Client: An aspartate sits among leucines on the last helix of my target, a bacterial addiction module antidote protein of the HigA family.

The target sequence is: MAMHNPPHPGSILREDVLPELDITVNQVAEQVGVNRVTLSRVINEHSGVSVEMALKLEAWYDQLGYKGGRAEHWLKMQLAHDLWQARQHAA

My starting design, a 90-residue minibinder, is: MNYNLDFVDERDFDPDAVNDMTNDVMAALMKEFGDQLKDDQKETLREDALIAVMIMFKDNGDGLLSDDETKSVLIDYLSKMVEQLLAANQ

The predicted pose of the binder on its target:
């Protein structure tokens, strides 16, 4: 197995990205251009990262001048998480 | 089948579109890796590819990615998964 229990992409936002930038969920939602409740559901792992969200996160990284945060990176994380989850519930 | 599909409802997708994308992805994977995979590994890979296609279709519900962009993400992810499988056997 290349990866065991891949993290939900929302956890990367909550545990790595937000603390690094020292900003609130409300500020991120405003900068990303999404409803705060929508962002909160992703951060708390109640919703996955859709293509729309991935593209908005990419644009947000570009606004900040950060390298990385490409939409395909978020989508590959979501794909890895979802595929692993699907395998765990088959039994 | 070792998959739980509760979060992906196949009734929400055009089955021809799902099958066409899966076939395109598998064709690319077989072109690069087909000679290195046993028949049971090919069957498992097709099952993984089918599930991955449905996951991407769910995530791309508004059609913001083109079929070519969706296919590219799928091929890149699944190719890396196959490479890791083959490296683990050696």
């Amino acid at each position: 197995m290349a990866m065991h229990n891949p993290p939900h992409p929302g956890s990367i936002l909550r545990e790595d990205v937000l603390p690094e930038l020292d900003i609130t969920v409300n500020q991120v939602a405003e900068q990303v251009g999404v409803n705060r409740v929508t962002l909160s559901r992703v951060i708390n792992e109640h919703s996955g990262v859709s293509v729309e969200m991935a593209l908005k996160l990419e644009a947000w990284y570009d606004q900040l001048g950060y390298k990385g945060g490409r939409a395909e990176h978020w989508l590959k994380m979501q794909l890895a998480h979802d595929l692993w989850q699907a395998r765990q519930h088959a039994a | 089948m070792n998959y739980n599909l509760d979060f992906v409802d196949e009734r929400d997708f055009d089955p021809d579109a799902v099958n066409d994308m899966t076939n395109d992805v598998m064709a690319a994977l077989m072109k690069e890796f087909g000679d290195q995979l046993k028949d049971d590994q090919k069957e498992t890979l097709r099952e993984d590819a089918l599930i991955a296609v449905m996951i991407m279709f769910k995530d791309n519900g508004d059609g913001l990615l083109s079929d070519d962009e969706t296919k590219s993400v799928l091929i890149d992810y699944l190719s890396k998964m196959v490479e890791q499988l083959l490296a683990a056997n050696q």

Consultant: All structures and binding changes here are computed predictions, not experimental observations. The binder meets that helix mainly with its own second and third helices, while the loop between them lies by target Val51, Glu52 and Leu55.

Client: Round one is Asp59Leu, in the binder's second helix. The aspartate makes a backbone hydrogen bond with target Val51 and lies near target Asp82.

Consultant: Predicted binding is much stronger, and this becomes the running best. Leu59 keeps the backbone bond and rests against target Gln78, although binder Tyr3 and Ala52 lose their packing with target Arg87 and Leu79, respectively. The edit probably replaces repulsion between two negative charges with useful packing.

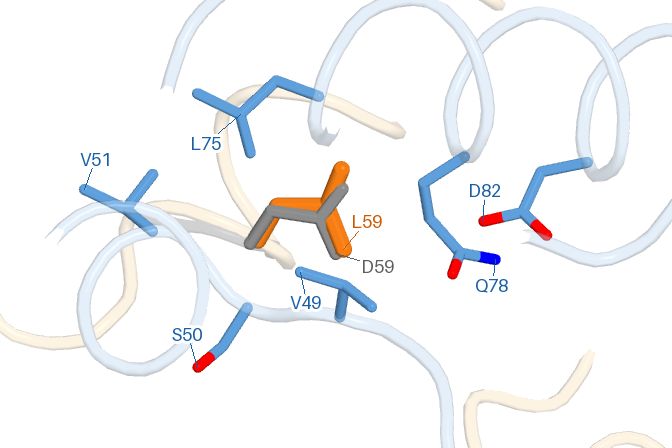
Asp59Leu near target Val51, Gln78 and Asp82, with the old side chain gray, the new one orange and target residues blue. Here and below, any dashes link polar atoms that lie close in one sampled model; a bond that most other predictions lack is treated as absent in the text.

Client: Round two pairs Leu5Glu, in the opening loop, with Ile55Lys, in the second helix. Leu5 grazes target Asp82, while Ile55 sits against target Leu79, Asp82 and Leu83.

Consultant: The pair is predicted to be strongly deleterious and is dropped. No reliable bound arrangement emerges, so new contacts cannot be described. Burying a charge between target leucines is a plausible cost, but neither edit is isolated.

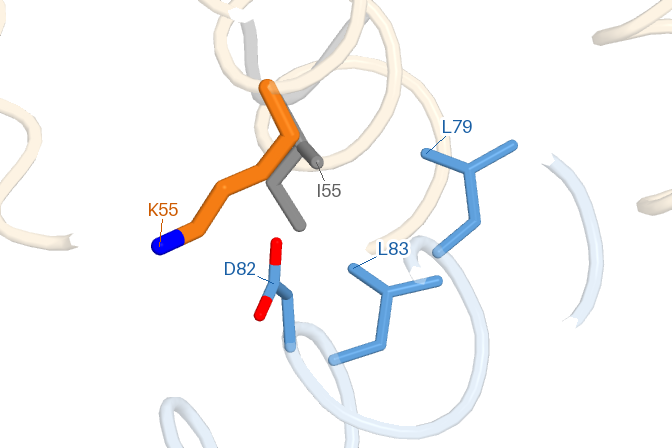
Ile55Lys beside target Leu79, Asp82 and Leu83.

Client: What about Lys80Thr, in the third helix? That lysine is close to another positive charge, target Lys76.

Consultant: Predicted binding is unchanged, so Lys80 stays. Threonine makes no lasting target contact. The repulsion it removes may be cheap, since flexible lysines can turn toward water.

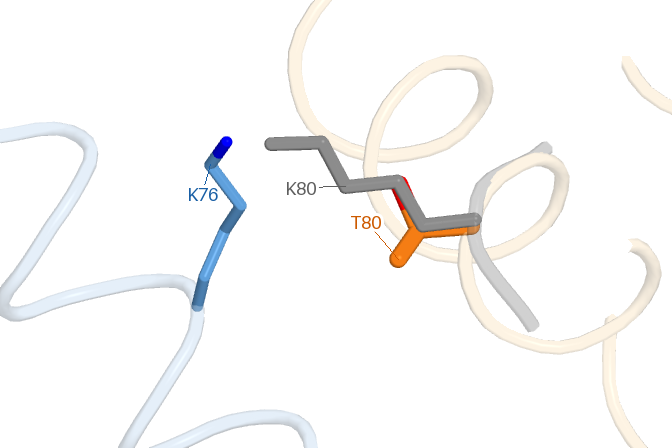
Lys80Thr with target Lys76.

Client: Round four combines Asn2Gly and Asn4Asp in the opening loop. Neither asparagine holds a target contact in the running best.

Consultant: Together they are predicted to be neutral and are not kept. The replacements also stay unengaged, which may explain it. Elsewhere, binder Lys80 is no longer close to target Lys76.

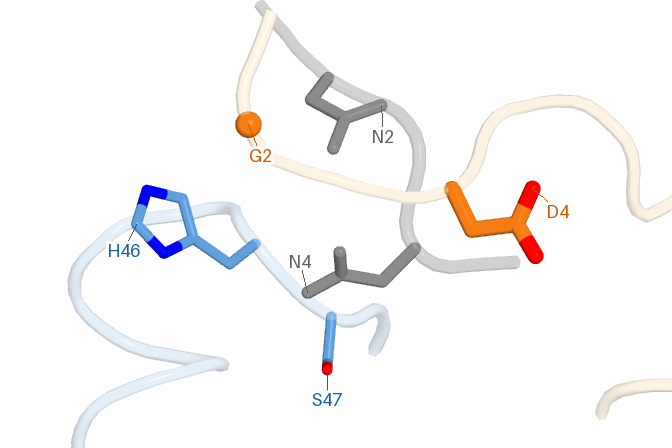
Asn2Gly and Asn4Asp with target His46 and Ser47.

Client: And Leu45Arg? This second-helix leucine has no regular partner on the target.

Consultant: The variant is predicted to bind about equally well, and Leu45 remains. Arg45 approaches target Arg87, but water may screen these like charges at the edge of the site.

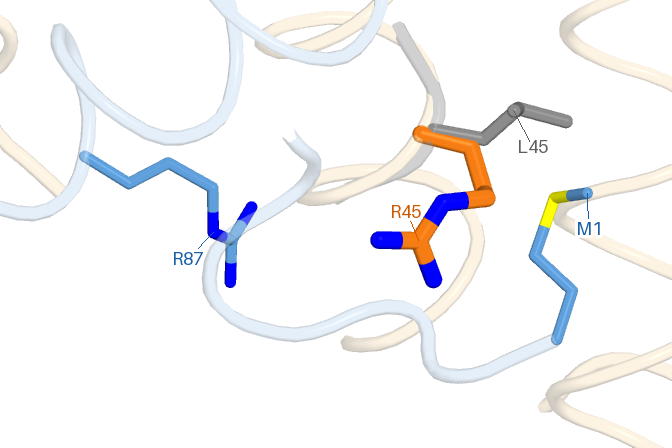
Leu45Arg with target Met1 and Arg87.

Client: Round six is Ile55Gly alone, replacing the side chain that meets target Leu79, Asp82 and Leu83.

Consultant: Predicted binding is sharply reduced, so Ile55 stays. Glycine only brushes target Leu79, and new contacts from binder Tyr3 to target Arg87 and binder Asn4 to target Ala86 do not compensate. Removing the side chain likely leaves a hole in the hydrophobic interface, and glycine may also loosen the helix.

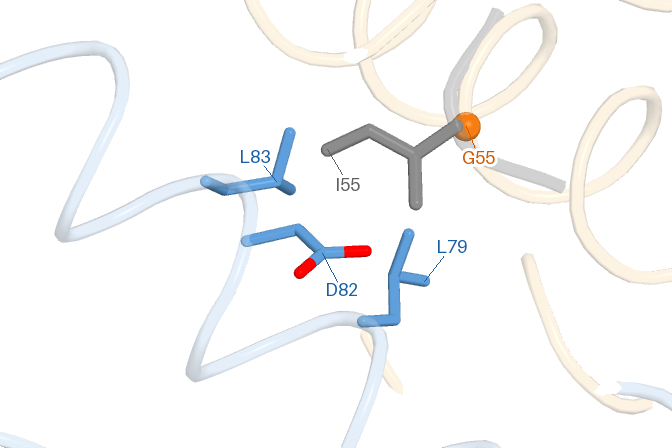
Ile55Gly facing target Leu79, Asp82 and Leu83.

Client: Next are Leu45Lys and Leu59Val. Leu45 is free of the target, while Leu59 touches target Gln78 and bonds to the backbone of target Val51.

Consultant: This is computed to be highly unfavorable, and both leucines stay. Lys45 finds no partner. Val59 keeps the backbone bond but loses target Gln78, while binder Tyr77 gains target Leu83. Since arginine is tolerated at position 45, I suspect the valine, which is shorter than leucine and less suited to a helix, though the pair cannot prove it.

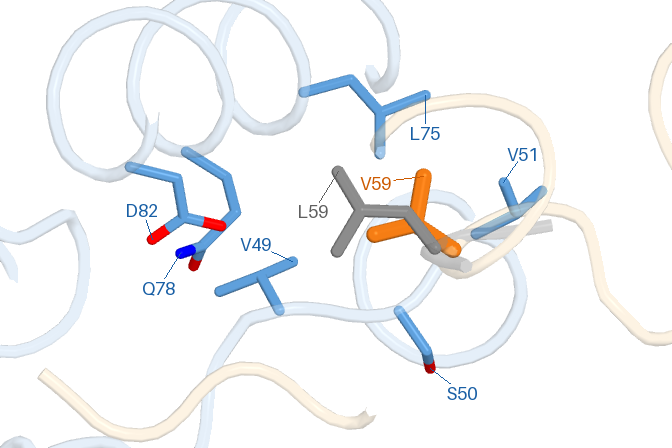
Leu59Val near target Val51, Gln78 and Asp82.

Client: Round eight tries Leu5Thr with Leu59Tyr. Beforehand, Leu5 skims target Asp82, and Leu59 engages target Val51 and Gln78.

Consultant: Predicted binding is about the same, so the running best stands. Thr5 has no lasting contact. Tyr59 retains the backbone bond, lies against target Gly48, Val49, Ser50 and Gln78, and hydrogen-bonds to target Asp82. There seems to be room for a larger uncharged residue, but more contacts need not mean stronger predicted binding.

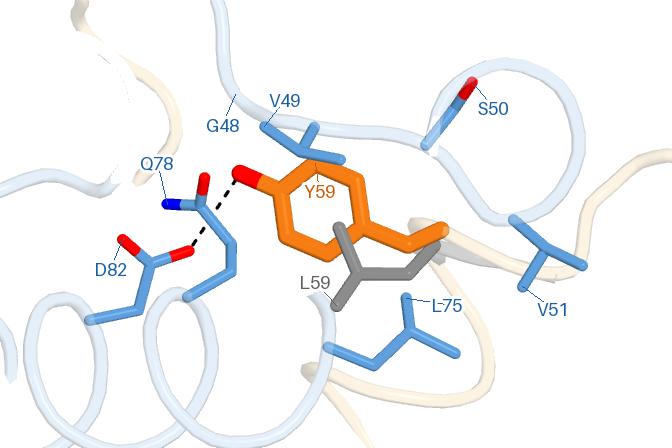
Leu59Tyr among target Gly48, Val49, Ser50, Val51, Gln78 and Asp82.

Client: How does Met1Ser fare? The binder's first residue has no stable contact with the target.

Consultant: It is predicted to be beneficial and joins the running best. Serine makes no stable contact either, so the contacts do not explain the gain.

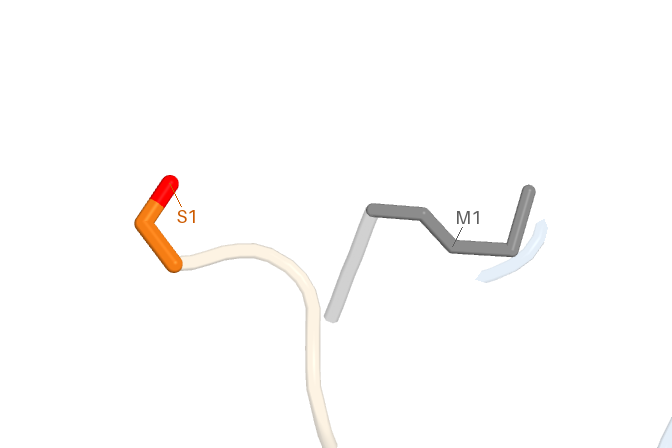
Met1Ser, with the old binder laid onto the new pose and no target residue close enough to draw.

Client: Round ten brings Tyr3His and Phe7Arg, both in the opening loop. Tyr3 just reaches target His89, and Phe7 leans on target Asp82 and Ala86.

Consultant: The pair is predicted to be neutral and is set aside. Neither new residue settles on the target, suggesting that those aromatic contacts contribute little.

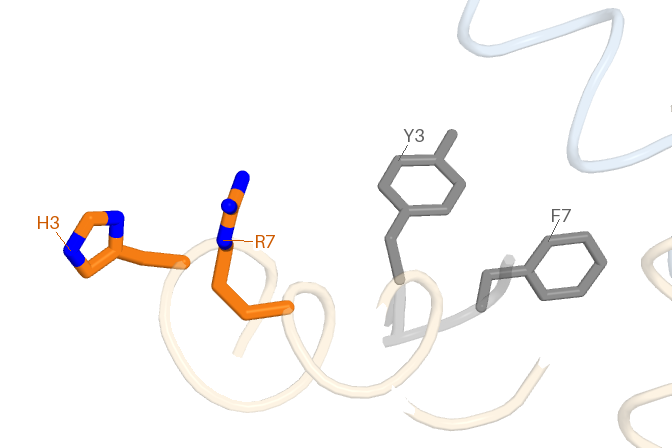
Tyr3His and Phe7Arg, with the old binder overlaid on the new pose.

Client: What of Ala52Ile with Ile55Leu, in the second helix? Ala52 lightly touches target Leu79, and Ile55 spans target Leu79, Asp82 and Leu83.

Consultant: This design is predicted to bind far worse and is discarded. Ile52 meets target Leu83, which binder Ile51 loses. Leu55 keeps target Asp82 and Leu83 but gives up Leu79, now touched by binder Leu59. Binder Met81 and Leu85 also lose target Ala2 and Met1, respectively. Added bulk and altered branching may disturb a close fit, though either edit could be responsible.

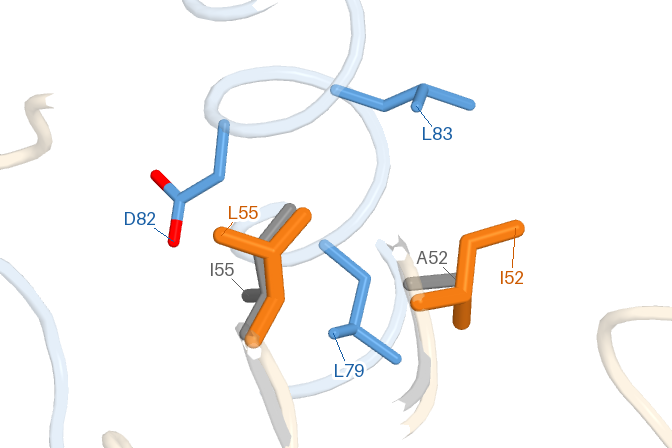
Ala52Ile and Ile55Leu against target Leu79, Asp82 and Leu83.

Client: Round twelve is Asp6Gly, at a loop position with no persistent target contact.

Consultant: Predicted binding is unchanged, and Asp6 is retained. Glycine is equally unengaged, so this side chain probably matters little to the interface.

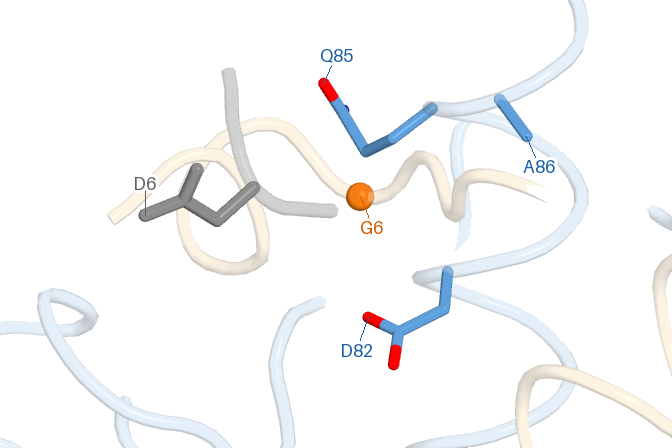
Asp6Gly near target Asp82, Gln85 and Ala86, with the old binder laid onto the new pose.

Client: Now Val73Ile and Tyr77Val, in the third helix. Val73 contacts target Glu72, and Tyr77 covers target Lys76, Leu79 and Ala80.

Consultant: Predicted binding is improved, and both edits enter the running best. Ile73 reaches target Leu75 and Lys76 as well as Glu72, while Val77 keeps the tyrosine's partners. Binder Ala52 gains target Leu83 and binder Gln84 gains target Met3, as binder Met81 and Leu85 release the target's first residues. The helix may seat more snugly with its bulk redistributed, but the credit belongs to the pair.

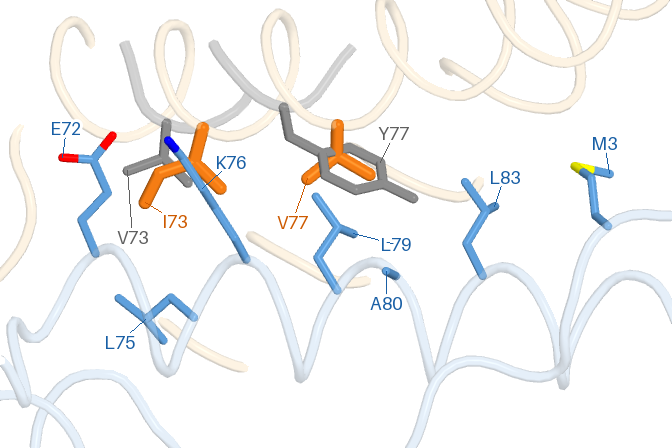
Val73Ile and Tyr77Val along target Glu72, Leu75, Lys76, Leu79 and Ala80.

Client: Round fourteen couples Ala52Ile with Leu64Asp. Ala52 now touches target Leu83, and Leu64, in the connecting loop, rests on target Glu52 and Leu55.

Consultant: Predicted binding is much weaker, so neither is kept. Ile52 shifts to target Leu79, and Asp64 holds only target Leu55. Among other rearrangements, binder Ile55 loses target Leu83 and binder Ile73 loses target Leu75. Crowding at position 52 would fit both variants carrying that edit, but an aspartate also seems poorly matched to a target leucine and glutamate.

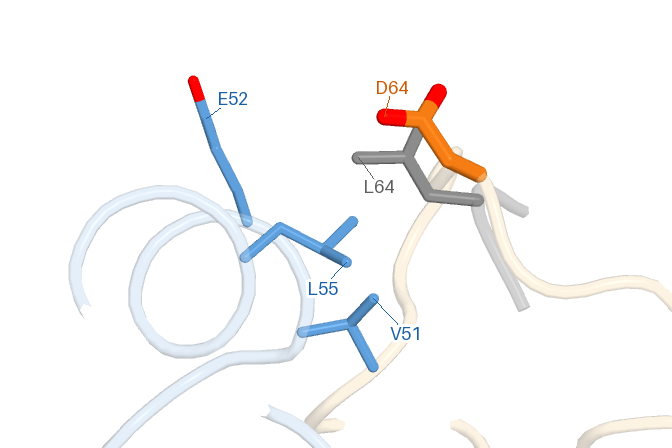
Leu64Asp beside target Val51, Glu52 and Leu55.

Client: And Leu74Ile? This third-helix leucine makes only glancing contact with target Leu79.

Consultant: It is predicted to be neutral, and Leu74 stays. Isoleucine sits more fully against target Leu79, perhaps adding little because other binder residues already cover it.

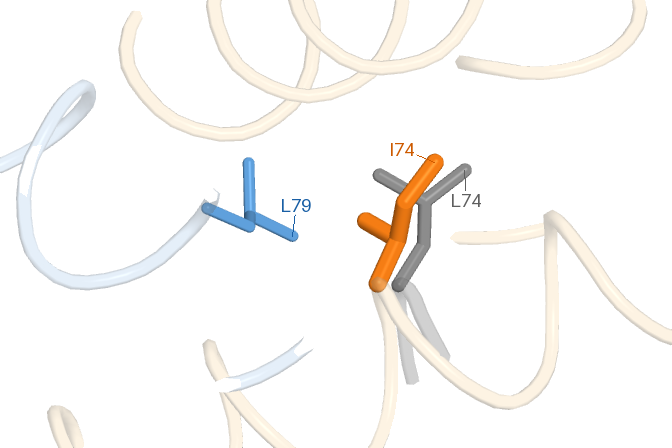
Leu74Ile next to target Leu79.

Client: Round sixteen is Phe7Leu. In the running best, the ring lies on target Ala86.

Consultant: Predicted binding holds level, so the edit is left out. Leu7 touches target Asp82 instead, apparently trading one minor contact for another.

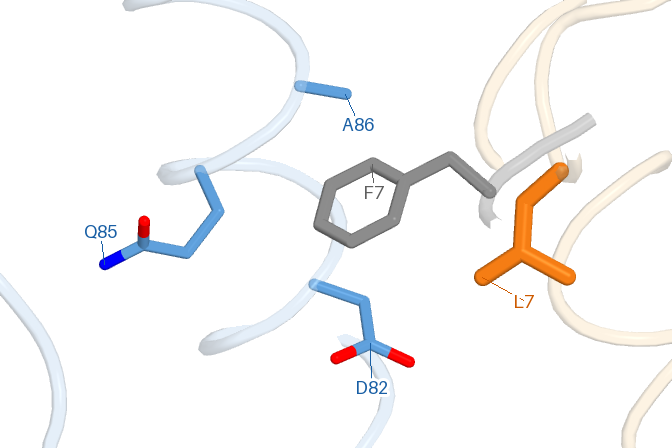
Phe7Leu with target Asp82, Gln85 and Ala86.

Client: What happens with Asn2Asp and Phe7Asp? Asn2 has no fixed partner, and Phe7 has target Ala86.

Consultant: The variant is predicted to bind no better or worse, and is not adopted. Neither aspartate engages the target, and binder Gln84 loses target Met3. The added charges probably remain in water.

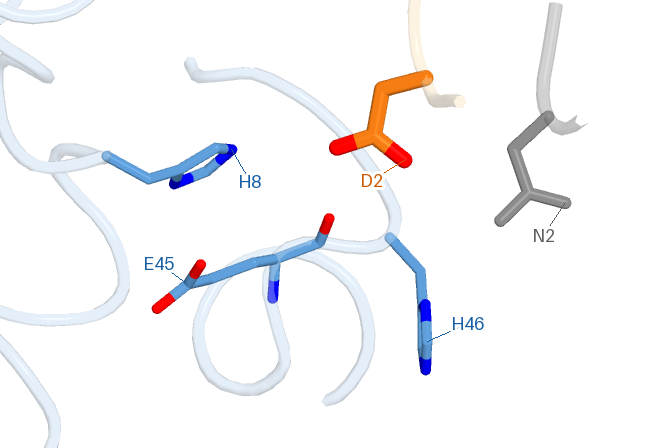
Asn2Asp with target His8, Glu45 and His46, the old binder overlaid on the new pose.

Client: Round eighteen is Val82Ile, at a third-helix position without a sustained target contact.

Consultant: Predicted binding is unchanged, and Val82 remains. Isoleucine also stays off the target, so its extra carbon presumably adds nothing to the interface.

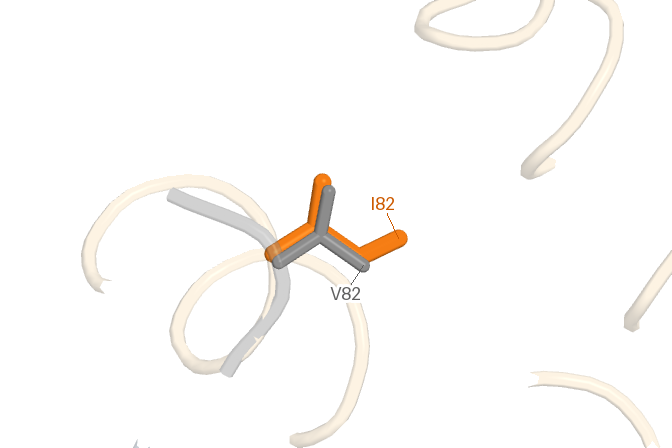
Val82Ile, with no target residue near enough to draw.

Client: And Phe7Thr, replacing the ring that rests on target Ala86?

Consultant: That is predicted to be neutral, and Phe7 stays. Threonine forms no lasting contact, and like the other replacements here it suggests that the ring is dispensable.

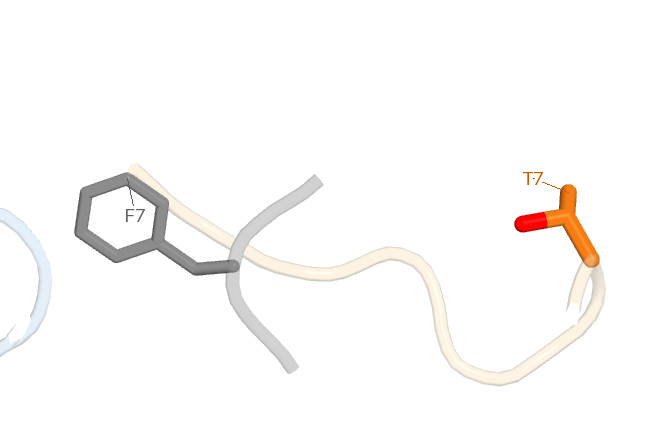
Phe7Thr, with the old binder laid onto the new pose.

Client: Which design is best overall?

Consultant: The one carrying Met1Ser, Asp59Leu, Val73Ile and Tyr77Val. It is predicted to bind far better than the start, and its interface is modelled with confidence.

Its sequence is: SNYNLDFVDERDFDPDAVNDMTNDVMAALMKEFGDQLKDDQKETLREDALIAVMIMFKLNGDGLLSDDETKSILIDVLSKMVEQLLAANQ

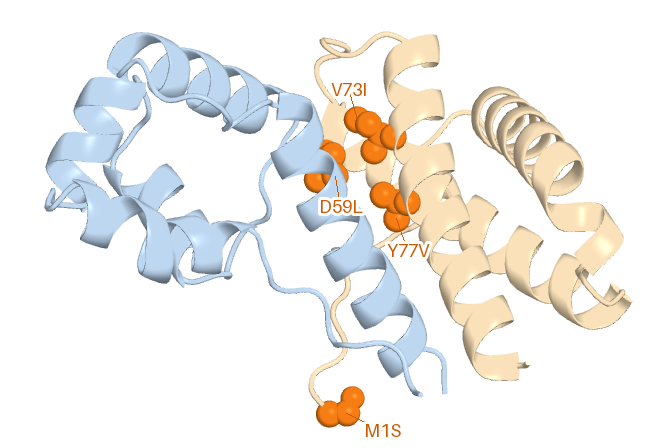
The whole final complex, with the target pale blue, the binder pale orange and side chains that differ from the start as orange spheres.

Client: So what does this target want from a binder?

Consultant: The predictions favor a closely fitted hydrophobic face over target Leu75, Leu79 and Leu83. On the binder's second helix, that means isoleucine at 55, supported by Ile51 and Met56, and probably a small residue at 52. Position 59 bonds to the backbone of target Val51 and favors an uncharged side chain long enough to reach target Gln78, such as leucine or tyrosine.

On the third helix, Ile73 and Val77 are favored together, beside a salt bridge from binder Asp76 to target Lys76 that no edit probes. In the connecting loop, binder Leu64 and Leu65 supply nonpolar cover for target Leu55 and Val51.

The predictions argue against aspartate at binder position 59, near target Asp82, and glycine at 55. From paired edits, and so less certainly, they also disfavor lysine or leucine at 55, valine at 59, isoleucine at 52 and aspartate at 64. Most edits in the opening loop leave predicted binding unchanged, and the preference for serine at position 1 remains unexplained.